# Recognizing the hydrophobic strands of V-type ATP synthase subunit F

A surface of valine, leucine and isoleucine offers a binder few chemical landmarks. These side chains form no hydrogen bonds, so a partner must tell them apart by shape while accommodating the polar backbone nearby. This was the problem posed to a nanobody by a site on V-type ATP synthase subunit F from Actinomycetes. All structures and binding effects described here were computed, and none was measured.

Target sequence: MSDFVAALGENVLLEGFGLAGASVYVAETEEDVRRSWAQLIGHAGVVILTPRAARAIGPAVGDPHSPLTVVLSS

Starting nanobody: QVQLQESGGGLVQPGGSLRLSCAASGFTVRDYFMSWVRQAPGEGREWVSSISAGSGETYYADSVKGRFTIARDNVKNTLYLLMDSLKSDDTAVYYCARLDLRRGRASWGQGTQVTVSS

Co-folded model of the target and the binder:
Amino acid sequence: MSDFVAALGENVLLEGFGLAGASVYVAETEEDVRRSWAQLIGHAGVVILTPRAARAIGPAVGDPHSPLTVVLSS
Amino acid sequence: QVQLQESGGGLVQPGGSLRLSCAASGFTVRDYFMSWVRQAPGEGREWVSSISAGSGETYYADSVKGRFTIARDNVKNTLYLLMDSLKSDDTAVYYCARLDLRRGRASWGQGTQVTVSS
């Protein structure tokens, strides 16, 4: 399991949490979320997701090659 | 050197409560996105709860929402997980994690065993 950590989701929410840097993947559409997610599978150990990003990915979270997900929801 | 040391696990009956601690050294807990993650025997890792740097916004997996509380003590530099209404499904090794998004790196403790059994 990789120790690599990334965040993925819409910019306004990620900025609101002060999430910045090279490991932040801004994605505003479901297609962009899925594209970035595909790049992270096999490389990231942990991915922080906005709720919209998590919904776009859906049940793929259970895939044996999927990173551990942390969903930013209240 | 970053170090995370979990403690407070044990055997508890269903409906019981436990408080887990994660003593941190080599960094300030308040400055990082901190998480609890658990792993049951034969299962993958499952995210439990997180607290954001600075303001301390809290996040919970649906499976624990309303039963668990994440907290931190900035004086003792310690992260906590307060677990109430424990169920057999909560049986797992619980790990403390520091998520460093600027460097893209997670740091992990050694874990503490929680067993919920009658």
């Amino acid at each position: 399991m990789s120790d690599f950590v990334a965040a993925l989701g819409e910019n306004v929410l990620l900025e609101g949490f002060g999430l910045a840097g090279a490991s932040v993947y801004v994605a505003e559409t479901e297609e962009d979320v899925r594209r970035s997610w595909a790049q992270l599978i096999g490389h990231a150990g942990v991915v922080i997701l906005t709720p919209r990003a998590a919904r776009a990915i859906g049940p793929a979270v259970g895939d044996p090659h999927s990173p551990l997900t942390v969903v930013l929801s209240s | 050197q970053v170090q995370l040391q979990e403690s407070g696990g044990g055997l508890v009956q269903p409906g019981g409560s436990l408080r887990l601690s994660c003593a941190a050294s080599g960094f300030t807990v308040r400055d990082y996105f901190m998480s609890w993650v658990r792993q049951a025997p034969g299962e993958g890792r499952e995210w439990v709860s997180s607290i954001s740097a600075g303001s301390g916004e809290t996040y919970y997996a649906d499976s624990v929402k309303g039963r668990f509380t994440i907290a931190r003590d900035n004086v003792k530099n310690t992260l906590y997980l307060l677990m109430d209404s424990l169920k057999s499904d909560d049986t797992a090794v619980y790990y403390c994690a520091r998520l460093d998004l600027r460097r893209g790196r997670a740091s992990w403790g050694q874990g503490t065993q929680v067993t919920v059994s009658s």

Numbering ran sequentially along each chain and followed no antibody scheme. The site comprised strands bearing target V5, V46, I48 and V70, neighbouring loops, and a helix bearing F17. Each candidate was made from the baseline, the best design up to that point, and compared with it.

## L101F and R103Q

In the binder's CDR3, L101 rested against target V5, A6, A7 and L19, while R103 grazed target S23. When L101F and R103Q were introduced, the predicted verdict for binding was impairment. No reliable pose emerged to explain this, and neither substitution could be blamed alone.

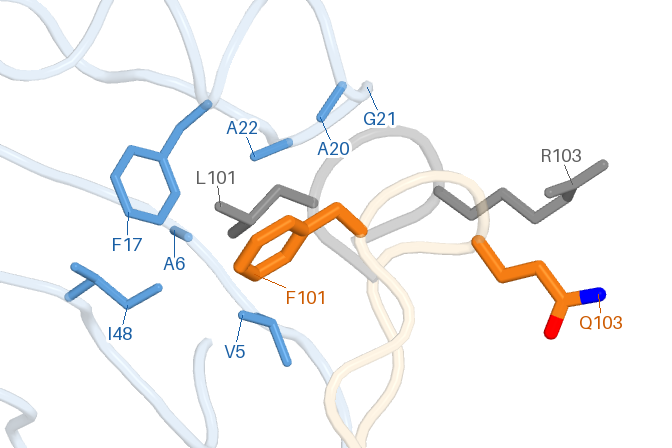
L101F and R103Q near target V5, A6, F17 and I48, with old side chains gray, new ones orange and target residues blue. Dashes in these pictures mark polar contacts in a single prediction; the description keeps to bonds found in a majority of the models.

## F33N

F33, in CDR1, lay against target I48, V70 and L72. Carrying F33N, the binder formed a weaker predicted interaction than the baseline. Its placement was uncertain, but a small polar amide was probably a poor replacement for a ring among aliphatic side chains.

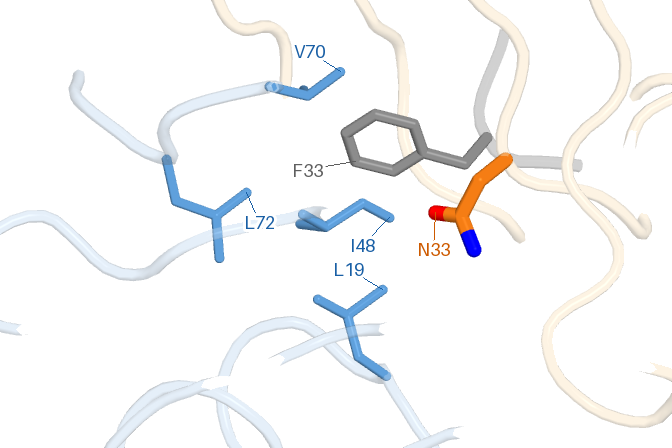
F33N beside target L19, I48, V70 and L72.

## L99W

Binder L99, in CDR3, contacted target V5, V46 and I48. When assessed, the L99W candidate was predicted to bind far less strongly than the baseline. It could not be placed with confidence, and the indole may have been too large for the space that leucine filled.

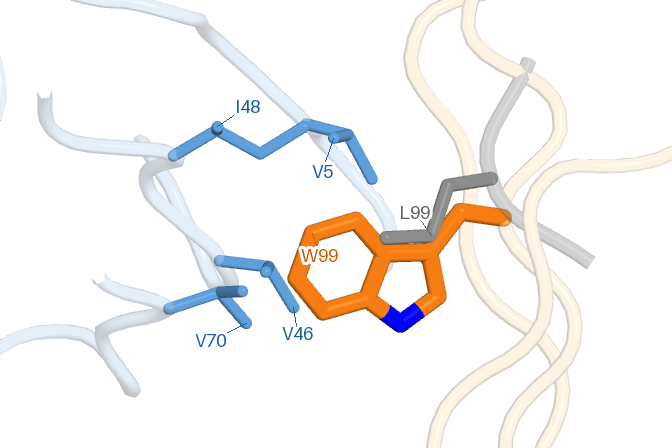
L99W among target V5, V46, I48 and V70.

## E57R and R105H

Binder E57, in CDR2, leaned on target F17, and binder R105 brushed target D3 and V5. With E57R and R105H, predicted affinity improved, and the pair entered the baseline.

R57 kept the contact with target F17, while H105 settled against target D3. Removing a carboxylate from beside an aromatic ring may have helped, as may the histidine's closer fit, but the two effects were not separated.

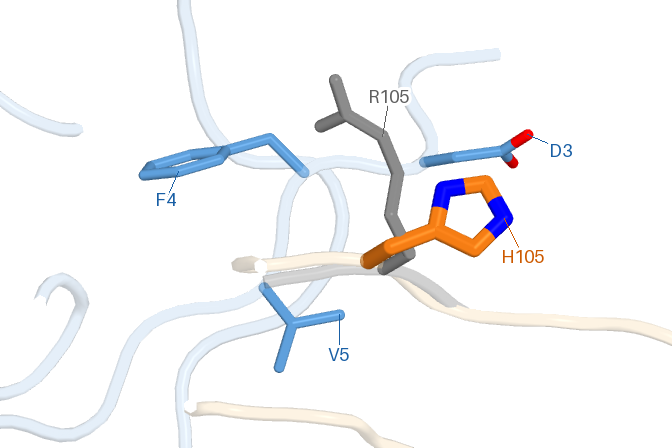
R105H alongside target D3, F4 and V5.

## A106F

Binder A106 made a main-chain hydrogen bond with the backbone of target D3. Next to the baseline, the A106F candidate was predicted to bind far worse. No dependable pose resulted. Backbone pairing holds two chains close together, which plausibly left no room for a phenyl ring.

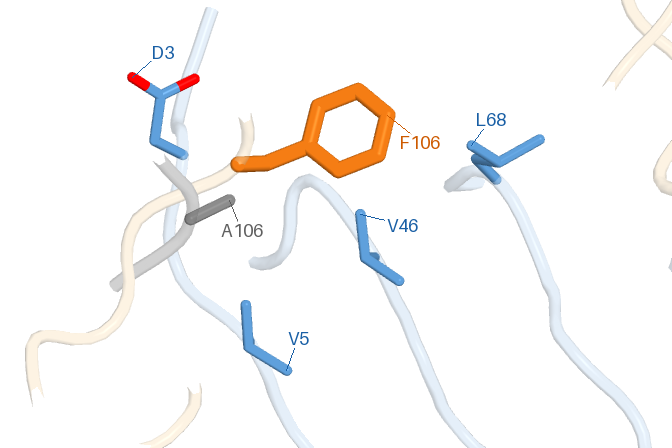
A106F near target D3, V5, V46 and L68.

## F33N with R57 and H105 present

Binder F33 still covered target I48, V70 and L72. With F33N in place, the binder appeared in the calculation to underperform the baseline by a wide margin. The pose was again unresolved, and the loss of nonpolar surface remained the likely cause.

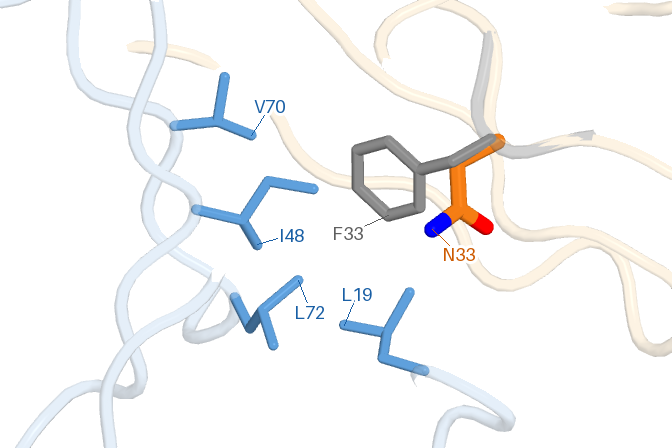
F33N laid onto the earlier design's pose, with target L19, I48, V70 and L72.

## L101Q

Binder L101 touched target V5, A6, A7, L19 and I48, and its backbone bonded to that of target S23. On introducing L101Q, the computed verdict was severe impairment. No trustworthy geometry was obtained. Glutamine is close to leucine in size, so the cost probably lay in burying a polar amide among hydrocarbon groups.

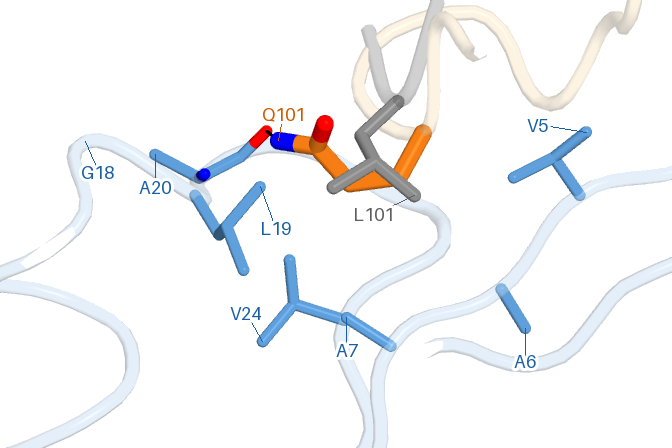
L101Q amid target V5, A6, A7, L19 and V24.

## L101I and G104T

Binder L101 occupied that same pocket, and binder G104 paired with the backbone of target V5. Carrying L101I and G104T, the binder formed a weaker modelled interaction than the baseline.

I101 kept target V5, A6 and I48 but lost A7 and L19. T104 preserved the backbone bond and added contacts with target F4 and S23, while binder W47 reached target V71. Isoleucine's branch near the backbone may have fitted the pocket less well, although threonine could also have been responsible.

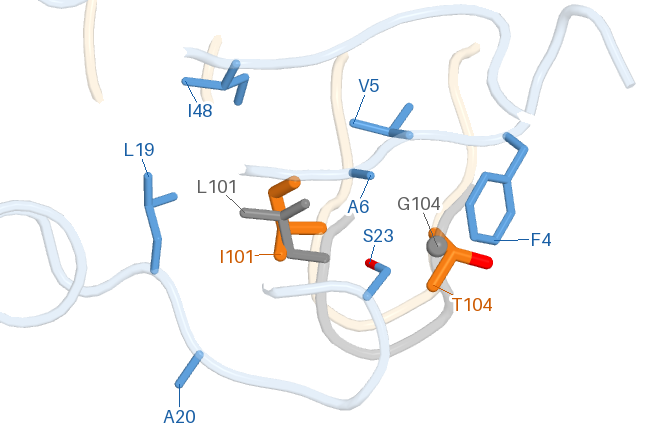
L101I and G104T with target F4, V5, A6, L19, S23 and I48.

## F33V

The ring of binder F33 spanned target I48, V70 and L72. Assessed for binding, the F33V candidate was expected to hold the target less strongly than the baseline. Valine only skimmed target L19 and I48, which suggested that this position needed reach as well as hydrophobicity.

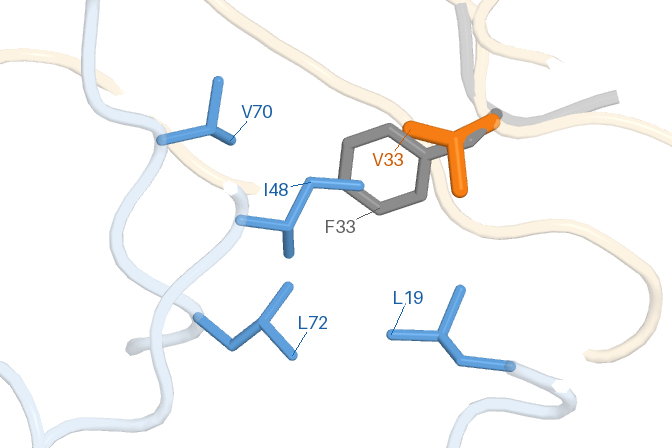
F33V facing target L19, I48, V70 and L72.

## Y59F

Binder Y59, in CDR2, lay against target F17 and L72. Following Y59F, computed affinity improved, and the substitution was carried forward. F59 kept both partners, and binder L101 gained packing against target S23. The tyrosine hydroxyl may have cost more to remove from water than it repaid at the interface.

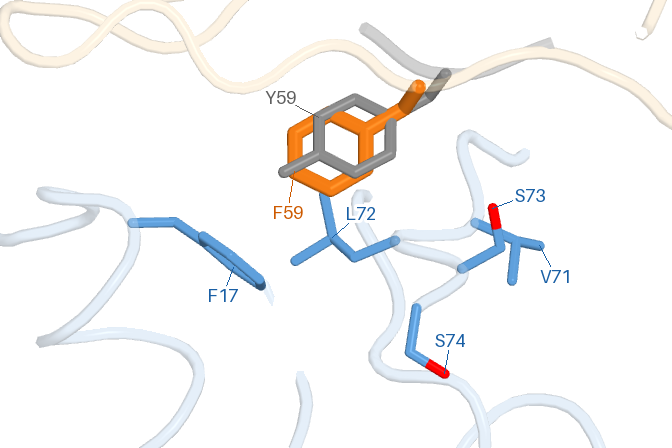
Y59F near target F17, V71, L72 and S73.

## L99W with F59 present

Binder L99 remained in contact with target V5, V46 and I48. Beside the updated baseline, the L99W candidate was predicted to bind far worse. Once more no credible pose was found, consistent with a space too tight for tryptophan in either background.

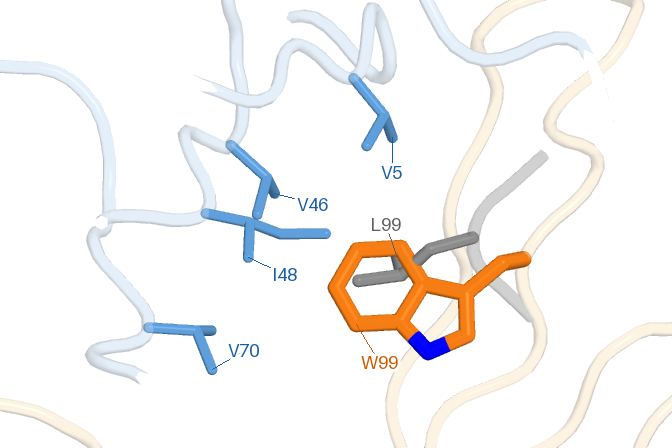
L99W with target V5, V46, I48 and V70.

## L101F

Binder L101 now contacted target A6, A7, L19, S23 and V24, and paired with the backbone of S23. With L101F alone in place, the modelled binder appeared to fall short of the baseline.

F101 touched target V5, A6, A7, L19 and I48, and its backbone bonded to target A22 and S23. These ample contacts did not explain the decline, though accommodating the ring may have strained the loop.

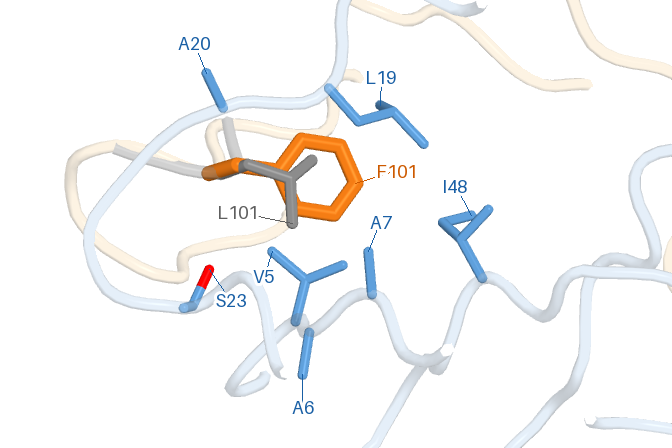
L101F among target V5, A6, A7, L19, S23 and I48.

## F59W

Binder F59 rested on target F17 and L72. When F59W was introduced, the predicted verdict was improvement, and this candidate became the baseline.

W59 kept both contacts, extended to target S73 and formed a hydrogen bond with its backbone, although binder W47 lost target L68. The indole probably suited this border between nonpolar side chains and exposed backbone because it combines a broad face with an NH donor.

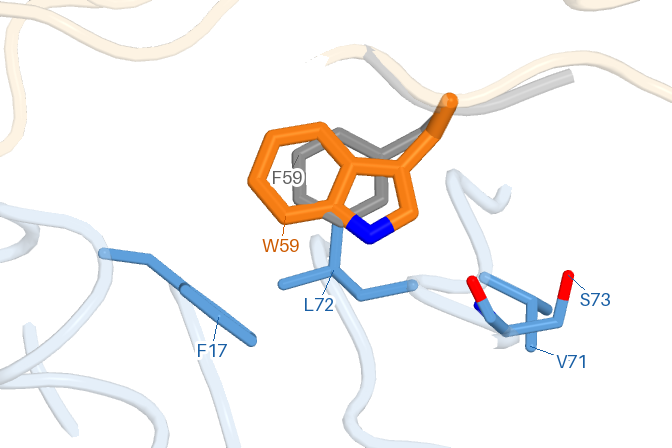
F59W beside target F17, V71, L72 and S73.

## R57F

Binder R57 lay against target F17. Carrying R57F, the binder formed a predicted interaction that roughly matched that of the baseline, so arginine stayed. F57 also contacted target F17, binder W47 regained target L68, and binder L101 added a backbone bond to target A22. A ring apparently offered no net advantage here.

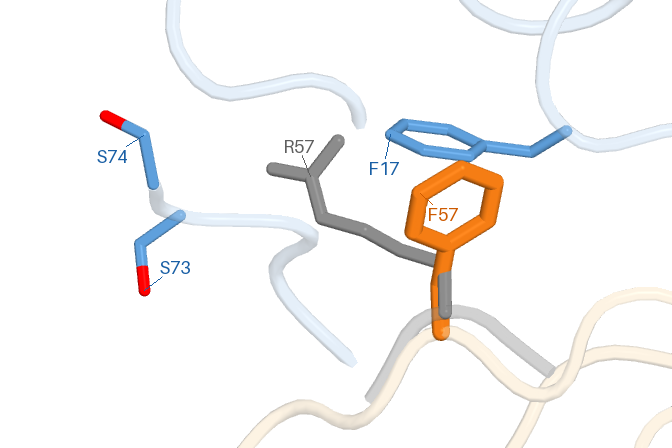
R57F near target F17, S73 and S74.

## S52V

Binder S52, in CDR2, made only glancing contact with target F17. On assessment, the S52V candidate was predicted to bind about as strongly as the baseline and was not retained. Valine merely brushed target F17 and L19, and binder L101 lost its packing against target S23. The position seemed too peripheral to reward a small nonpolar group.

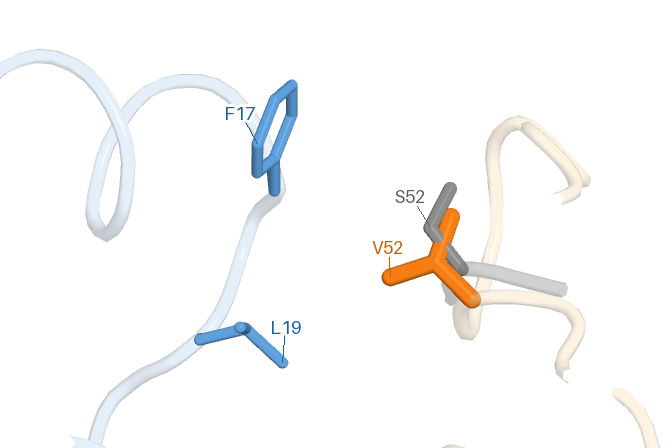
S52V beside target F17 and L19.

## R57Q

Target F17 was still the partner of binder R57. After R57Q, predicted affinity was essentially maintained, and the baseline stood. Q57 kept that contact, binder W47 regained target L68, and binder W59 lost its hydrogen bond to target S73. Positive charge at position 57 thus seemed dispensable, and the hydrogen bond was perhaps only part of tryptophan's value.

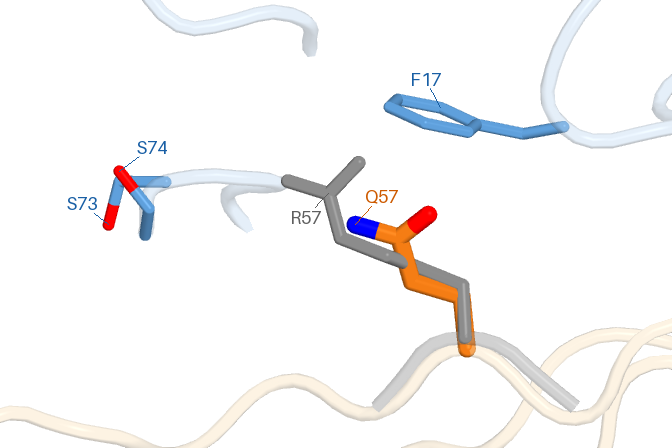
R57Q with target F17, S73 and S74.

## H105R and A106V

Binder H105 lightly touched target D3 and V5, while binder A106 paired with the backbone of target D3. Next to the baseline, the candidate with H105R and A106V was computed to bind far worse.

R105 remained marginal. V106 kept the backbone bond and pressed against target V5 and V46, while binder L101 lost its packing against target S23. Crowding at position 106 would agree with the A106F result, but the return to arginine may have contributed.

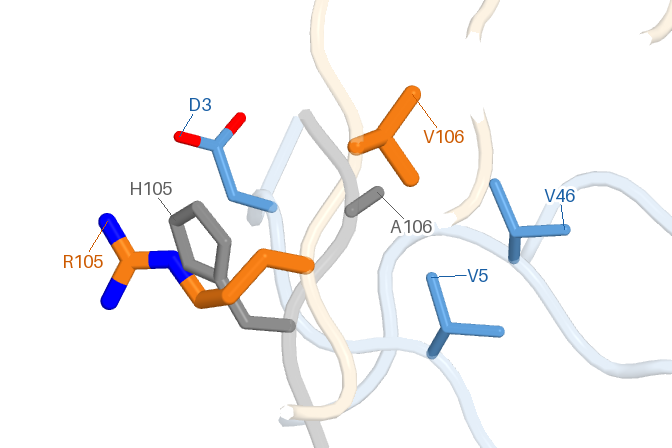
A106V and H105R near target D3, V5 and V46.

## S50K and W59L

Binder S50 scarcely reached target V70, whereas binder W59 covered target F17, L72 and S73 and bonded to the S73 backbone. With S50K and W59L in place, the binder was predicted to underperform the baseline greatly. Its position could not be established. Burial of a charged lysine, loss of the indole, or both could have accounted for the result.

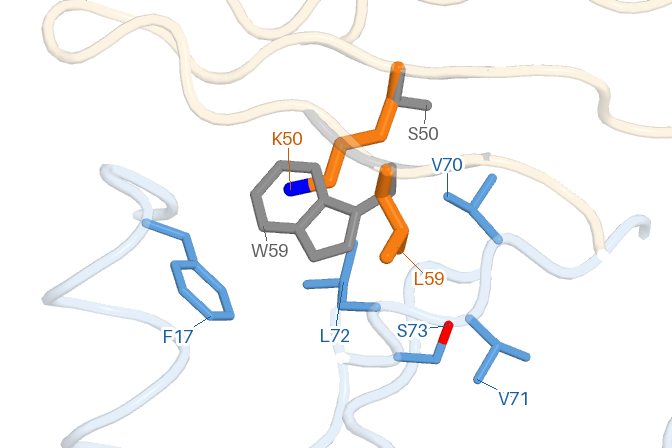
W59L and S50K laid onto the earlier design's pose, with target F17, V70, L72 and S73.

## S50L and W59L

Binder S50 again sat at the fringe of target V70, with binder W59 over target F17, L72 and S73. When S50L and W59L were introduced, the computed verdict was severe impairment.

L50 met target V70, and L59 kept tryptophan's packing partners without its hydrogen bond. Binder R57 bonded to the backbone of target G16, but binder F33 left target I48, V70 and L72 for F17. Bulk at position 50 may have displaced that ring, although neither substitution was tested alone.

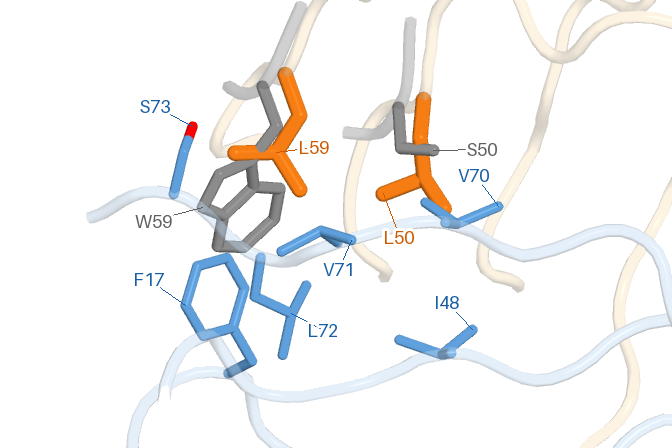
W59L and S50L with target F17, I48, V70, L72 and S73.

## The resulting design

The best design overall carried E57R, R105H and Y59W, the last reached by way of phenylalanine. It was predicted to bind far better than the starting nanobody, and its interface was modelled with confidence.

Final sequence: QVQLQESGGGLVQPGGSLRLSCAASGFTVRDYFMSWVRQAPGEGREWVSSISAGSGRTWYADSVKGRFTIARDNVKNTLYLLMDSLKSDDTAVYYCARLDLRRGHASWGQGTQVTVSS

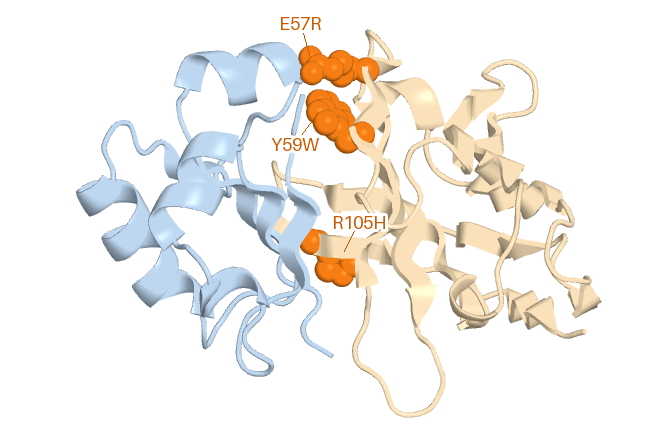
The whole final complex, with the target pale blue, the binder pale orange and the side chains that differ from the start as orange spheres.

## What the target asked of a binder

The predictions favoured a closely fitted hydrophobic centre. Binder F33 supplied an aromatic ring across target L19, I48, V70 and L72. Binder L99 fitted against target V5 and I48, and binder L101 occupied the pocket around target A6, A7 and L19. Beside them, the small binder residues G104 and A106 paired with the backbones of target V5 and D3. Framework residues V37, R45, W47 and W108 completed the interface but were never varied.

At binder position 59, the predictions preferred tryptophan to phenylalanine, and phenylalanine to tyrosine. Position 57 accepted arginine, phenylalanine or glutamine about equally, and position 52 accepted serine or valine. Histidine at 105 was favoured only as part of a pair with E57R.

The changes to avoid in the binder were polar or shorter side chains at 33, tryptophan at 99, polar or aromatic replacements at 101, and bulk at 106. Larger residues at 50 were also disfavoured, at least alongside leucine at 59. Although the site was largely nonpolar, the predictions favoured side chains of matching size and shape over added hydrophobic bulk.